The target was a stress-response A/B barrel domain-containing protein from Pseudomonadota.

Target sequence: MIRHVVLIRFRSDMSEAQISAIFNELHELEGRLPGLRAITSGRSKSPEKMERGYMHGFVADFDDWDALQAYQDDLQHQNVGAKLVASAESGKEGILCFDIEVIDRAD

Starting nanobody binder, numbered sequentially like the target: QVQLVESGGGLVRTGGSLRLSCAASGSTGIIMFAKWYRQAPGLQREWIATIFGDGDVFYASSVEGRFTGSRENEETVYLYLNNLEPEDTAVYYCEVLFGYDEDSYWGQGTQVTVSS

Structure prediction before any mutation:
């Protein structure tokens, strides 16, 4: 399983309603893209307060790397991606992507 | 070489309307987003609206309900300014990102002057 983690530093002139609208469009991909298992999204409420300005994010889980590639190639996802770049502080520099292969640990 | 041209500015009285346009020349692709900003003398540049490739539009609270953004085609966007007030006097700029270009493009601006 591939876990795709995206953290966003939204511009200060973005409202929470506008941010939520972008995430709602992202959630519309669930059930449509083969191999996309789930998307979860939200605002950080971490008591540690170590977000470094990346107050919002989402996690998308995929069956494999091919499913992640299909997501990256999807036009609806690319449209959502453009909204994230347009809405992020400093454009792409305000978006942190982190992809991991989920590792089962045996004791 | 891509260049953006804003047009449609001018002098209008309070309560009037204008249509600004932002059009690419030397175009390379479709608009992924277009942002409108304005800058009055001595003030910082203010974001006004973002028009996305799918036609969705986000507005700053200062102009919501009075300004309307729309996409004309793959190379041109509009900003309709309604119920203009003297405080709307500024140079209006567009910033556009095409396709998956790394950098956006800026126009030279169009002056809007609202007389009281």
């Amino acid at each position: 399983m591939i876990r795709h983690v995206v953290l966003i530093r939204f511009r200060s002139d973005m409202s929470e309603a506008q941010i939520s609208a972008i995430f709602n469009e992202l959630h519309e991909l669930e059930g449509r893209l083969p191999g996309l298992r789930a998307i979860t999204s939200g605002r950080s409420k971490s008591p540690e307060k170590m977000e470094r300005g990346y107050m919002h994010g989402f996690v998308a889980d995929f069956d494999d790397w091919d499913a992640l590639q299909a997501y990256q190639d999807d036009l609806q996802h690319q449209n959502v991606g453009a909204k994230l770049v347009a809405s992020a502080e400093s454009g792409k520099e305000g978006i942190l992507c982190f992809d991991i292969e989920v590792i089962d640990r045996a004791d | 070489q891509v260049q953006l041209v804003e047009s449609g500015g001018g002098l209008v009285r309070t309560g009037g309307s204008l249509r600004l346009s932002c059009a690419a020349s030397g175009s390379t692709g479709i608009i992924m987003f277009a942002k409108w900003y304005r800058q009055a003398p001595g003030l910082q540049r203010e974001w006004i609206a973002t028009i996305f490739g799918d036609g969705d539009v986000f507005y700053a609270s200062s102009v919501e309900g009075r300004f309307t953004g729309s996409r004309e085609n793959e190379e041109t966007v509009y900003l309709y300014l309604n119920n203009l007030e003297p405080e709307d006097t500024a140079v209006y700029y567009c910033e556009v990102l095409f396709g998956y270009d790394e950098d956006s493009y800026w126009g030279q601006g169009t002056q809007v002057t609202v007389s009281s």

All structures and outcomes were computed predictions for the binding interface, not measurements.

The first mutant carried tyrosine in place of Phe52, tryptophan in place of Asp54 and glycine in place of Phe58, all in the binder's CDR2. On the target, Phe52 had rested against Lys83, Asp54 had bonded to Asn79 and Lys83, and Phe58 had covered Met14, Gln18 and Ile22. This binder was predicted to fall far short of the starting design, the initial reference. It could not be placed reliably, perhaps because polar and nonpolar contacts were disturbed together.

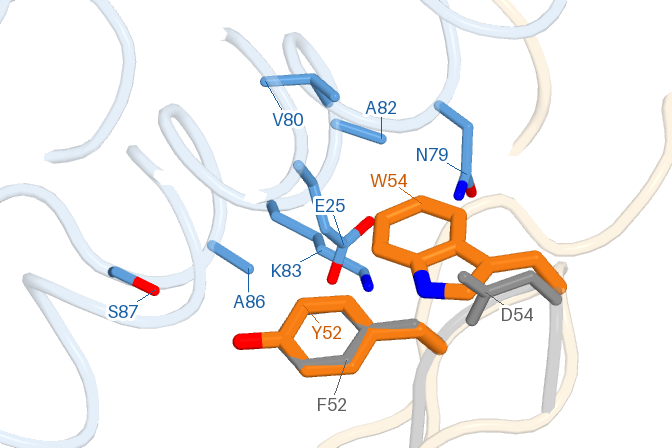
Tryptophan in place of Asp54 and tyrosine in place of Phe52, overlaid on the reference pose near target Asn79 and Lys83, with old side chains gray, new ones orange and target residues blue. Dashes in these pictures mark polar contacts in a single prediction; the text counts only contacts that most of the models share.

The next mutant had tryptophan in place of Phe52, isoleucine in place of Gly53, phenylalanine in place of Asp54 and arginine in place of Tyr100. Gly53 and Tyr100 had grazed the target's Asn79 and Gln78, respectively. The predicted outcome was, in short, much worse. Its position was uncertain, and three enlarged neighbors may have crowded the target helix.

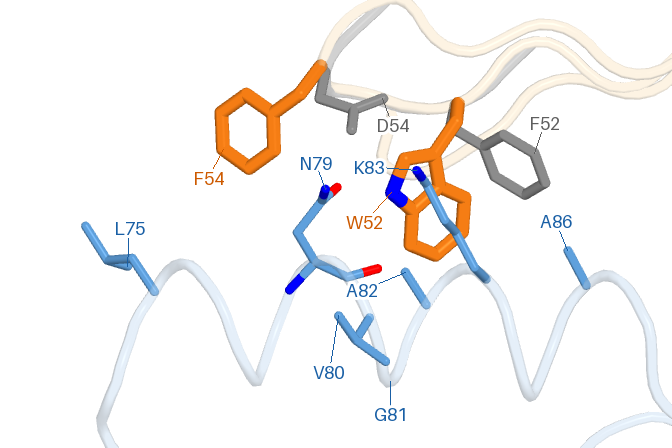
Phenylalanine in place of Asp54 and tryptophan in place of Phe52, overlaid on the reference pose near target Asn79 and Lys83.

Arginine was then tested in place of Tyr59, whose backbone had hydrogen-bonded to the target's Gln18. In this mutant, the modelled association was weaker than in the reference. No dependable pose emerged. Arginine has the same backbone groups, so the original contact did not explain the decline.

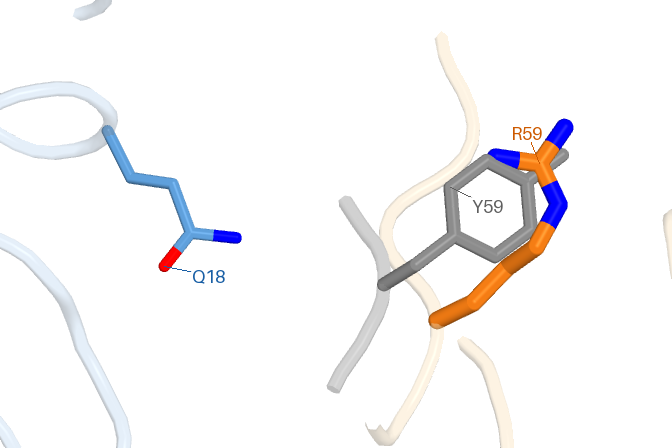
Arginine in place of Tyr59, beside target Gln18.

Methionine in place of Phe58 altered the side chain covering the target's Met14, Gln18 and Ile22. With this change, predicted binding dropped sharply. The placement was unreliable, suggesting that a flexible hydrophobic chain could not substitute for a broad ring.

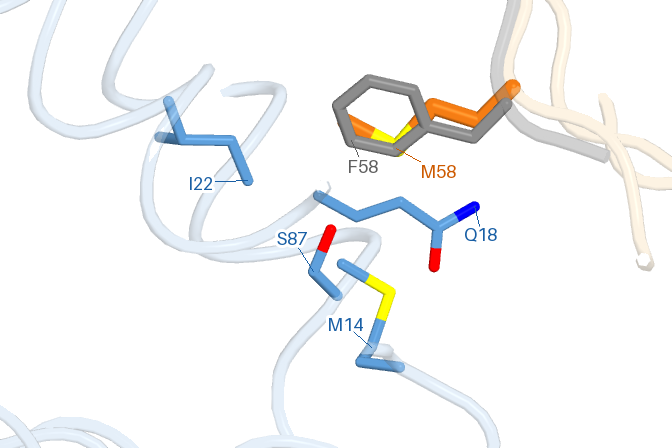
Methionine in place of Phe58, with target Met14, Gln18 and Ile22.

Isoleucine in place of Phe52 changed the residue lying against the target's Lys83. The binder was predicted to underperform the reference substantially. Its pose was unresolved, possibly because a branched chain fitted along the lysine less well than a flat ring.

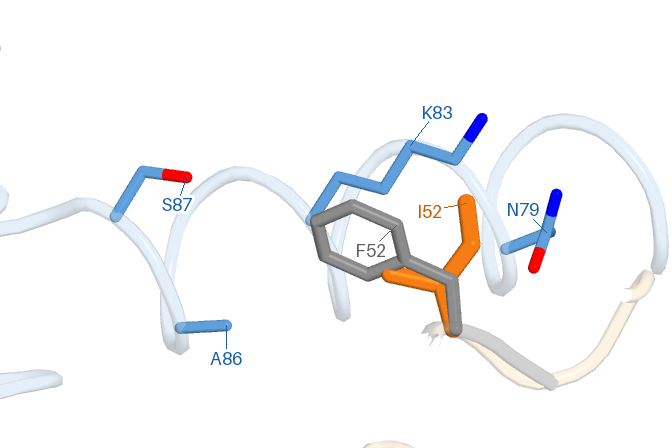
Isoleucine in place of Phe52, overlaid on the reference pose near target Lys83.

Another mutant combined leucine in place of both Phe33 and Phe52 with alanine in place of Gly53. Phe33, in CDR1, had pressed against the target's Ala86, next to the Phe52 contact with Lys83. The computed verdict was much worse. No clear arrangement was found, plausibly because two rings had left the same helix face.

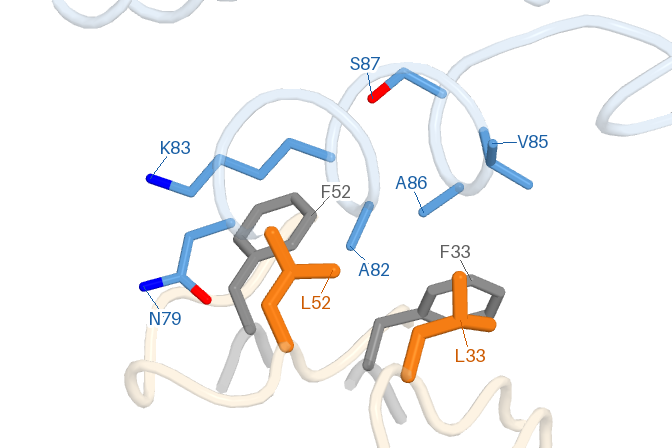
Leucine in place of Phe33 and Phe52, near target Lys83 and Ala86.

Phenylalanine in place of Met32 and Tyr59 was tested with glycine in place of Asp54. Met32 had only brushed the target's Ala82, whereas the others had bonded to Gln18, Asn79 and Lys83. The modelled association was far weaker than in the reference. The pose was doubtful, and loss of the Asp54 salt bridge was one possible cause.

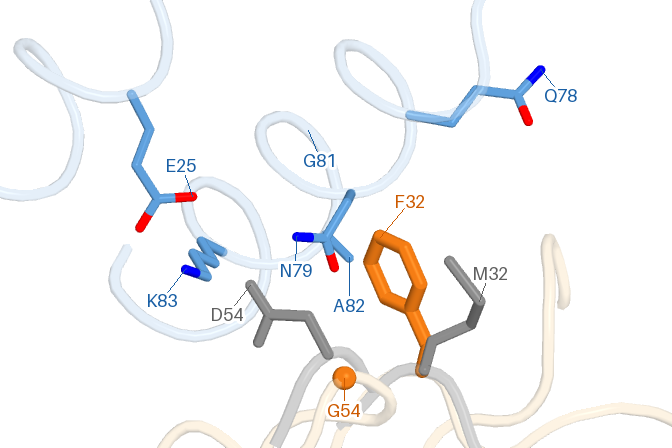
Glycine in place of Asp54 and phenylalanine in place of Met32, overlaid on the reference pose near target Asn79, Ala82 and Lys83.

Aspartate in place of Phe33 changed the side chain facing the target's Ala86. Predicted binding fell steeply. No trustworthy placement remained, consistent with the cost of setting a charge against a nonpolar surface.

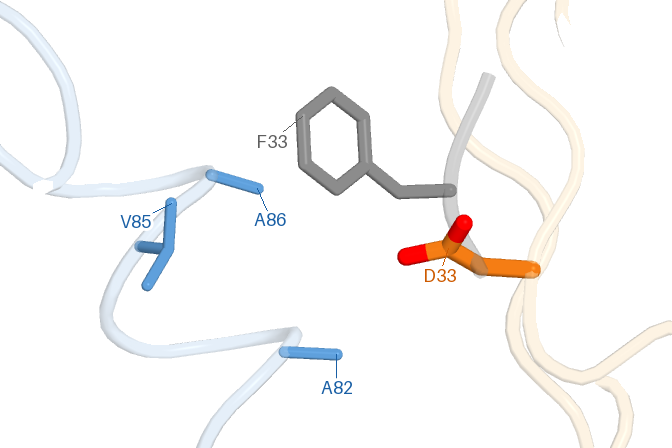
Aspartate in place of Phe33, with target Ala82, Val85 and Ala86.

Glutamine was tested in place of Met32, which had brushed the target's Ala82. This binder was predicted to outbind the reference by a wide margin and became the new reference. Gln32 sat firmly against Ala82, and the binder's Glu102 gained a salt bridge to the target's Lys92. A polar tip may have suited this peripheral position, letting the binder settle more closely.

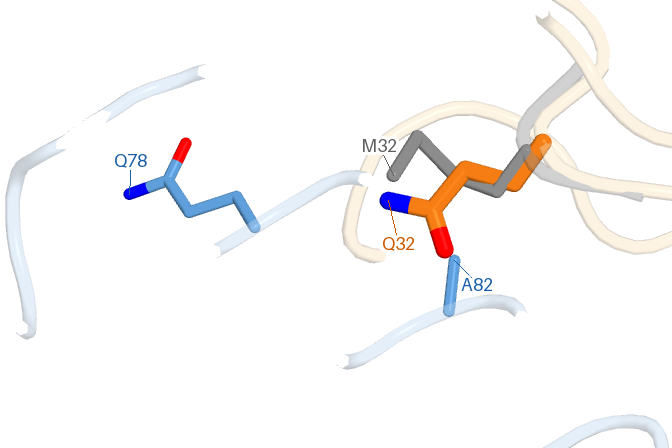
Glutamine in place of Met32, with target Gln78 and Ala82.

The following mutant had isoleucine in place of Phe33, arginine in place of Lys35, asparagine in place of Asp56 and tyrosine in place of Phe58. Besides the ring contacts, this involved Lys35's hydrogen bond to the target's Ala86 backbone and Asp56's salt bridge to Lys83. The prediction was, put briefly, much worse. The binder had no reliable position, and no single change could be blamed.

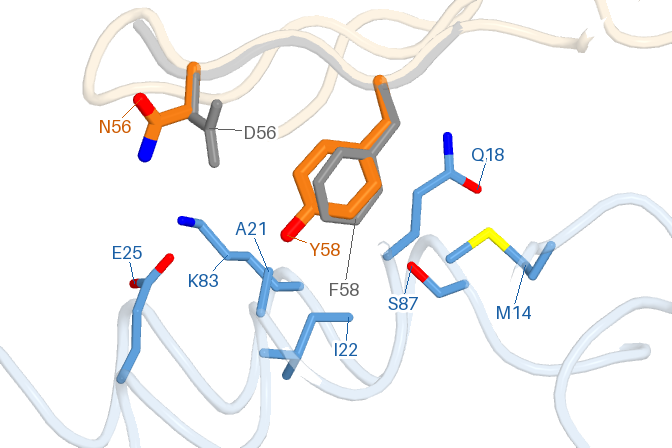
Tyrosine in place of Phe58 and asparagine in place of Asp56, overlaid on the reference pose near target Gln18, Ile22 and Lys83.

Tryptophan in place of Phe33, leucine in place of Phe52, proline in place of Phe58 and lysine in place of Tyr100 were combined. All three phenylalanines had touched the target, while Tyr100 now lacked a steady contact. The modelled association was much weaker than in the reference. The pose was uncertain, probably reflecting the reshaped hydrophobic surface.

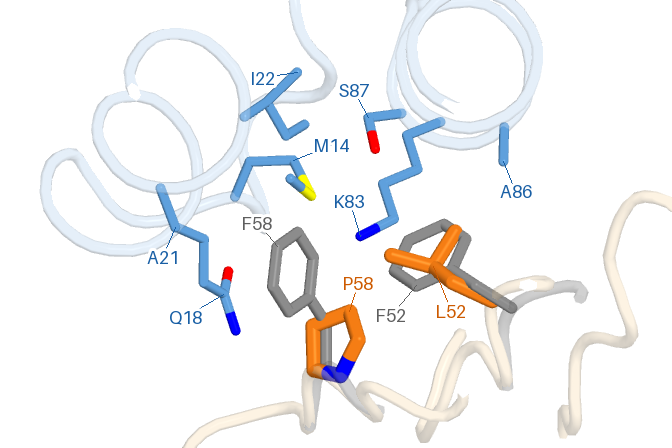
Proline in place of Phe58 and leucine in place of Phe52, overlaid on the reference pose near target Ile22 and Lys83.

Asparagine in place of Phe98 altered a CDR3 residue with no consistent target contact. Predicted binding went down greatly. Asn98 made no steady contact either, but Gln32 lost its packing against the target's Ala82, suggesting an indirect effect that depended on the surrounding loops.

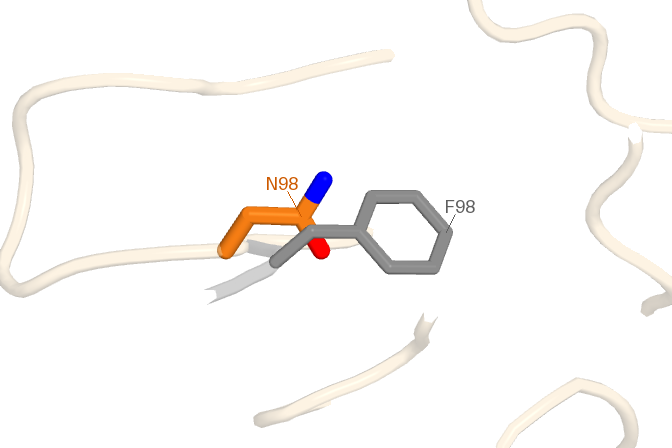
Asparagine in place of Phe98, with the old binder overlaid on the new pose and no target residue close enough to draw.

Tyrosine in place of Phe52 added a hydroxyl to the ring beside the target's Lys83. This binder was predicted to trail the reference by far. It could not be positioned with confidence, suggesting little tolerance for extra length or polarity there.

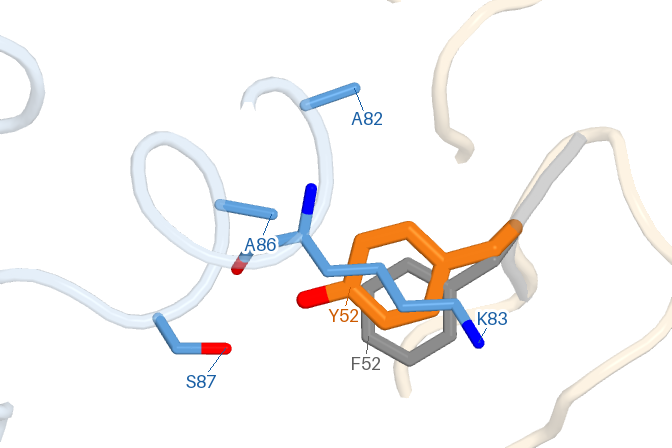
Tyrosine in place of Phe52, overlaid on the reference pose near target Lys83 and Ala86.

Asparagine in place of Thr28, phenylalanine in place of Leu97 and lysine in place of Gly99 altered CDR1 and CDR3 positions lacking steady target contacts. In a word, the prediction was better, and this mutant became the reference. The new residues also lacked such contacts, leaving the gain unexplained.

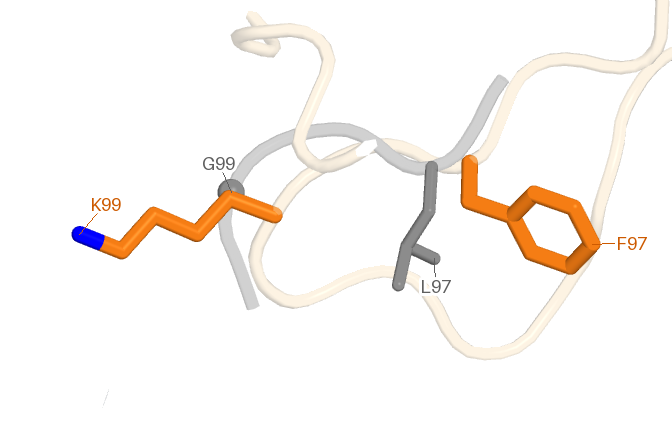
Phenylalanine in place of Leu97 and lysine in place of Gly99, with no target residue close enough to draw.

A CDR2 mutant carried asparagine in place of Thr50, leucine in place of Phe52, phenylalanine in place of Asp56 and isoleucine in place of Phe58. Thr50 had skimmed the target's Arg11 and Ala86, and the others had held Lys83, Ala86 and the Ile22 patch. The modelled association was far weaker than in the reference. No firm pose was obtained, plausibly because two rings and a salt bridge were removed.

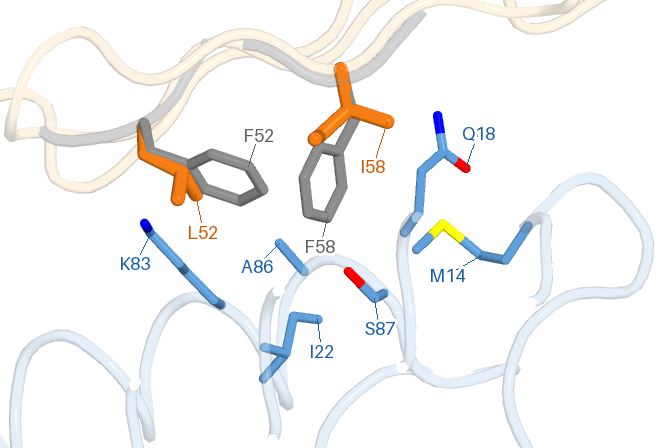
Isoleucine in place of Phe58 and leucine in place of Phe52, overlaid on the reference pose near target Ile22, Lys83 and Ala86.

Isoleucine in place of Phe33 was combined with valine in place of Phe52 and Phe58 and tryptophan in place of Asp56. These residues had engaged the target's Lys83, Val85, Ala86 and Ile22 patch. Predicted binding declined severely. The placement was unreliable, and one new ring apparently could not offset three lost rings and a charge pair.

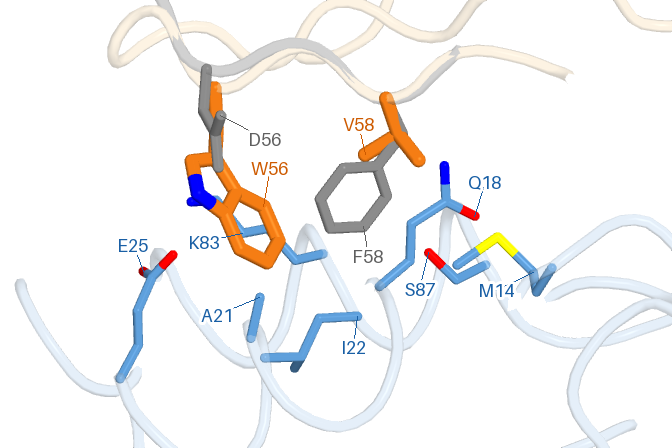
Valine in place of Phe58 and tryptophan in place of Asp56, overlaid on the reference pose near target Ile22, Glu25 and Lys83.

Valine in place of Gly29, serine in place of Thr50, alanine in place of Gly53 and asparagine in place of Phe98 were tested together. Only Thr50 had reached the target, lightly, at Arg11 and Ala86. This binder was predicted to outbind the reference and replaced it. Ser50 grazed only Arg11 and the others made no steady contact, so the contacts did not explain the gain. Asn98, unfavorable alone earlier, was tolerated in this background.

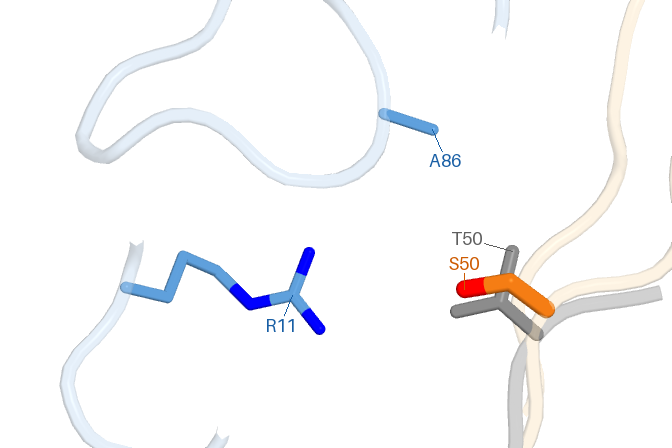
Serine in place of Thr50, with target Arg11 and Ala86.

Methionine was tested in place of Phe33, which now spanned the target's Ala82, Val85 and Ala86. The computed result was, in brief, much worse. The pose was indeterminate, suggesting that hydrophobicity alone was insufficient here.

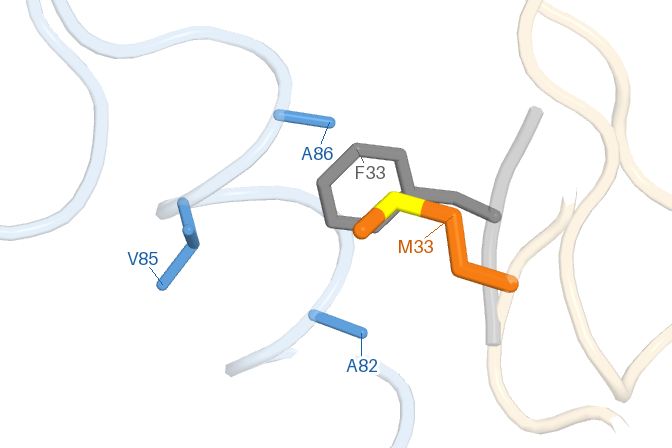
Methionine in place of Phe33, with target Ala82, Val85 and Ala86.

Histidine in place of Phe33 put a different ring at the same site. The modelled association was much weaker than in the reference. His33 packed against only the target's Ala86, and the binder's Trp47 lost its contact with Arg11, although Asp54 regained packing and a hydrogen bond with Asn79. The smaller, more polar ring probably covered the nonpolar patch poorly.

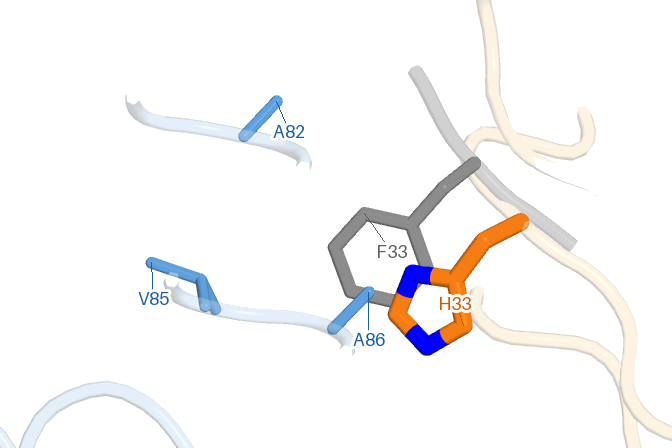
Histidine in place of Phe33, with target Ala82, Val85 and Ala86.

The best design carried Asn28, Val29, Gln32, Ser50, Ala53, Phe97, Asn98 and Lys99. It had a confidently modelled interface and was predicted to bind far better than the starting nanobody.

Final sequence: QVQLVESGGGLVRTGGSLRLSCAASGSNVIIQFAKWYRQAPGLQREWIASIFADGDVFYASSVEGRFTGSRENEETVYLYLNNLEPEDTAVYYCEVFNKYDEDSYWGQGTQVTVSS

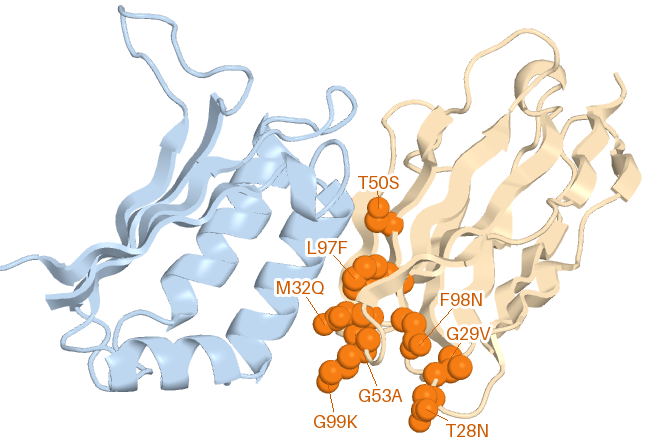
The final complex, with the target pale blue, the binder pale orange and side chains differing from the start as orange spheres.

The predictions favored three binder phenylalanines: Phe33 on the target's Ala82, Val85 and Ala86, Phe52 on Lys83 and Ala86, and Phe58 on Met14, Gln18 and Ile22. They also favored glutamine over methionine at position 32, beside Ala82, and tyrosine over arginine at 59, beside Gln18.

Around this core, the binder's Asp54 and Asp56 paired with the target's Lys83 despite nearby Glu25, and Glu102 paired with Lys92. Lys35 bonded to the Ala86 backbone despite nearby Arg11, and framework Trp47 lay against Arg11 and Asp13. None of these binder residues was changed alone, so their individual importance remained uncertain.

The predictions argued against replacing any of the three phenylalanines, even conservatively, and disfavored every combination that removed Asp54 or Asp56. Gains came instead from positions with little or no initial target contact, where the effect of a change could depend on the rest of the binder.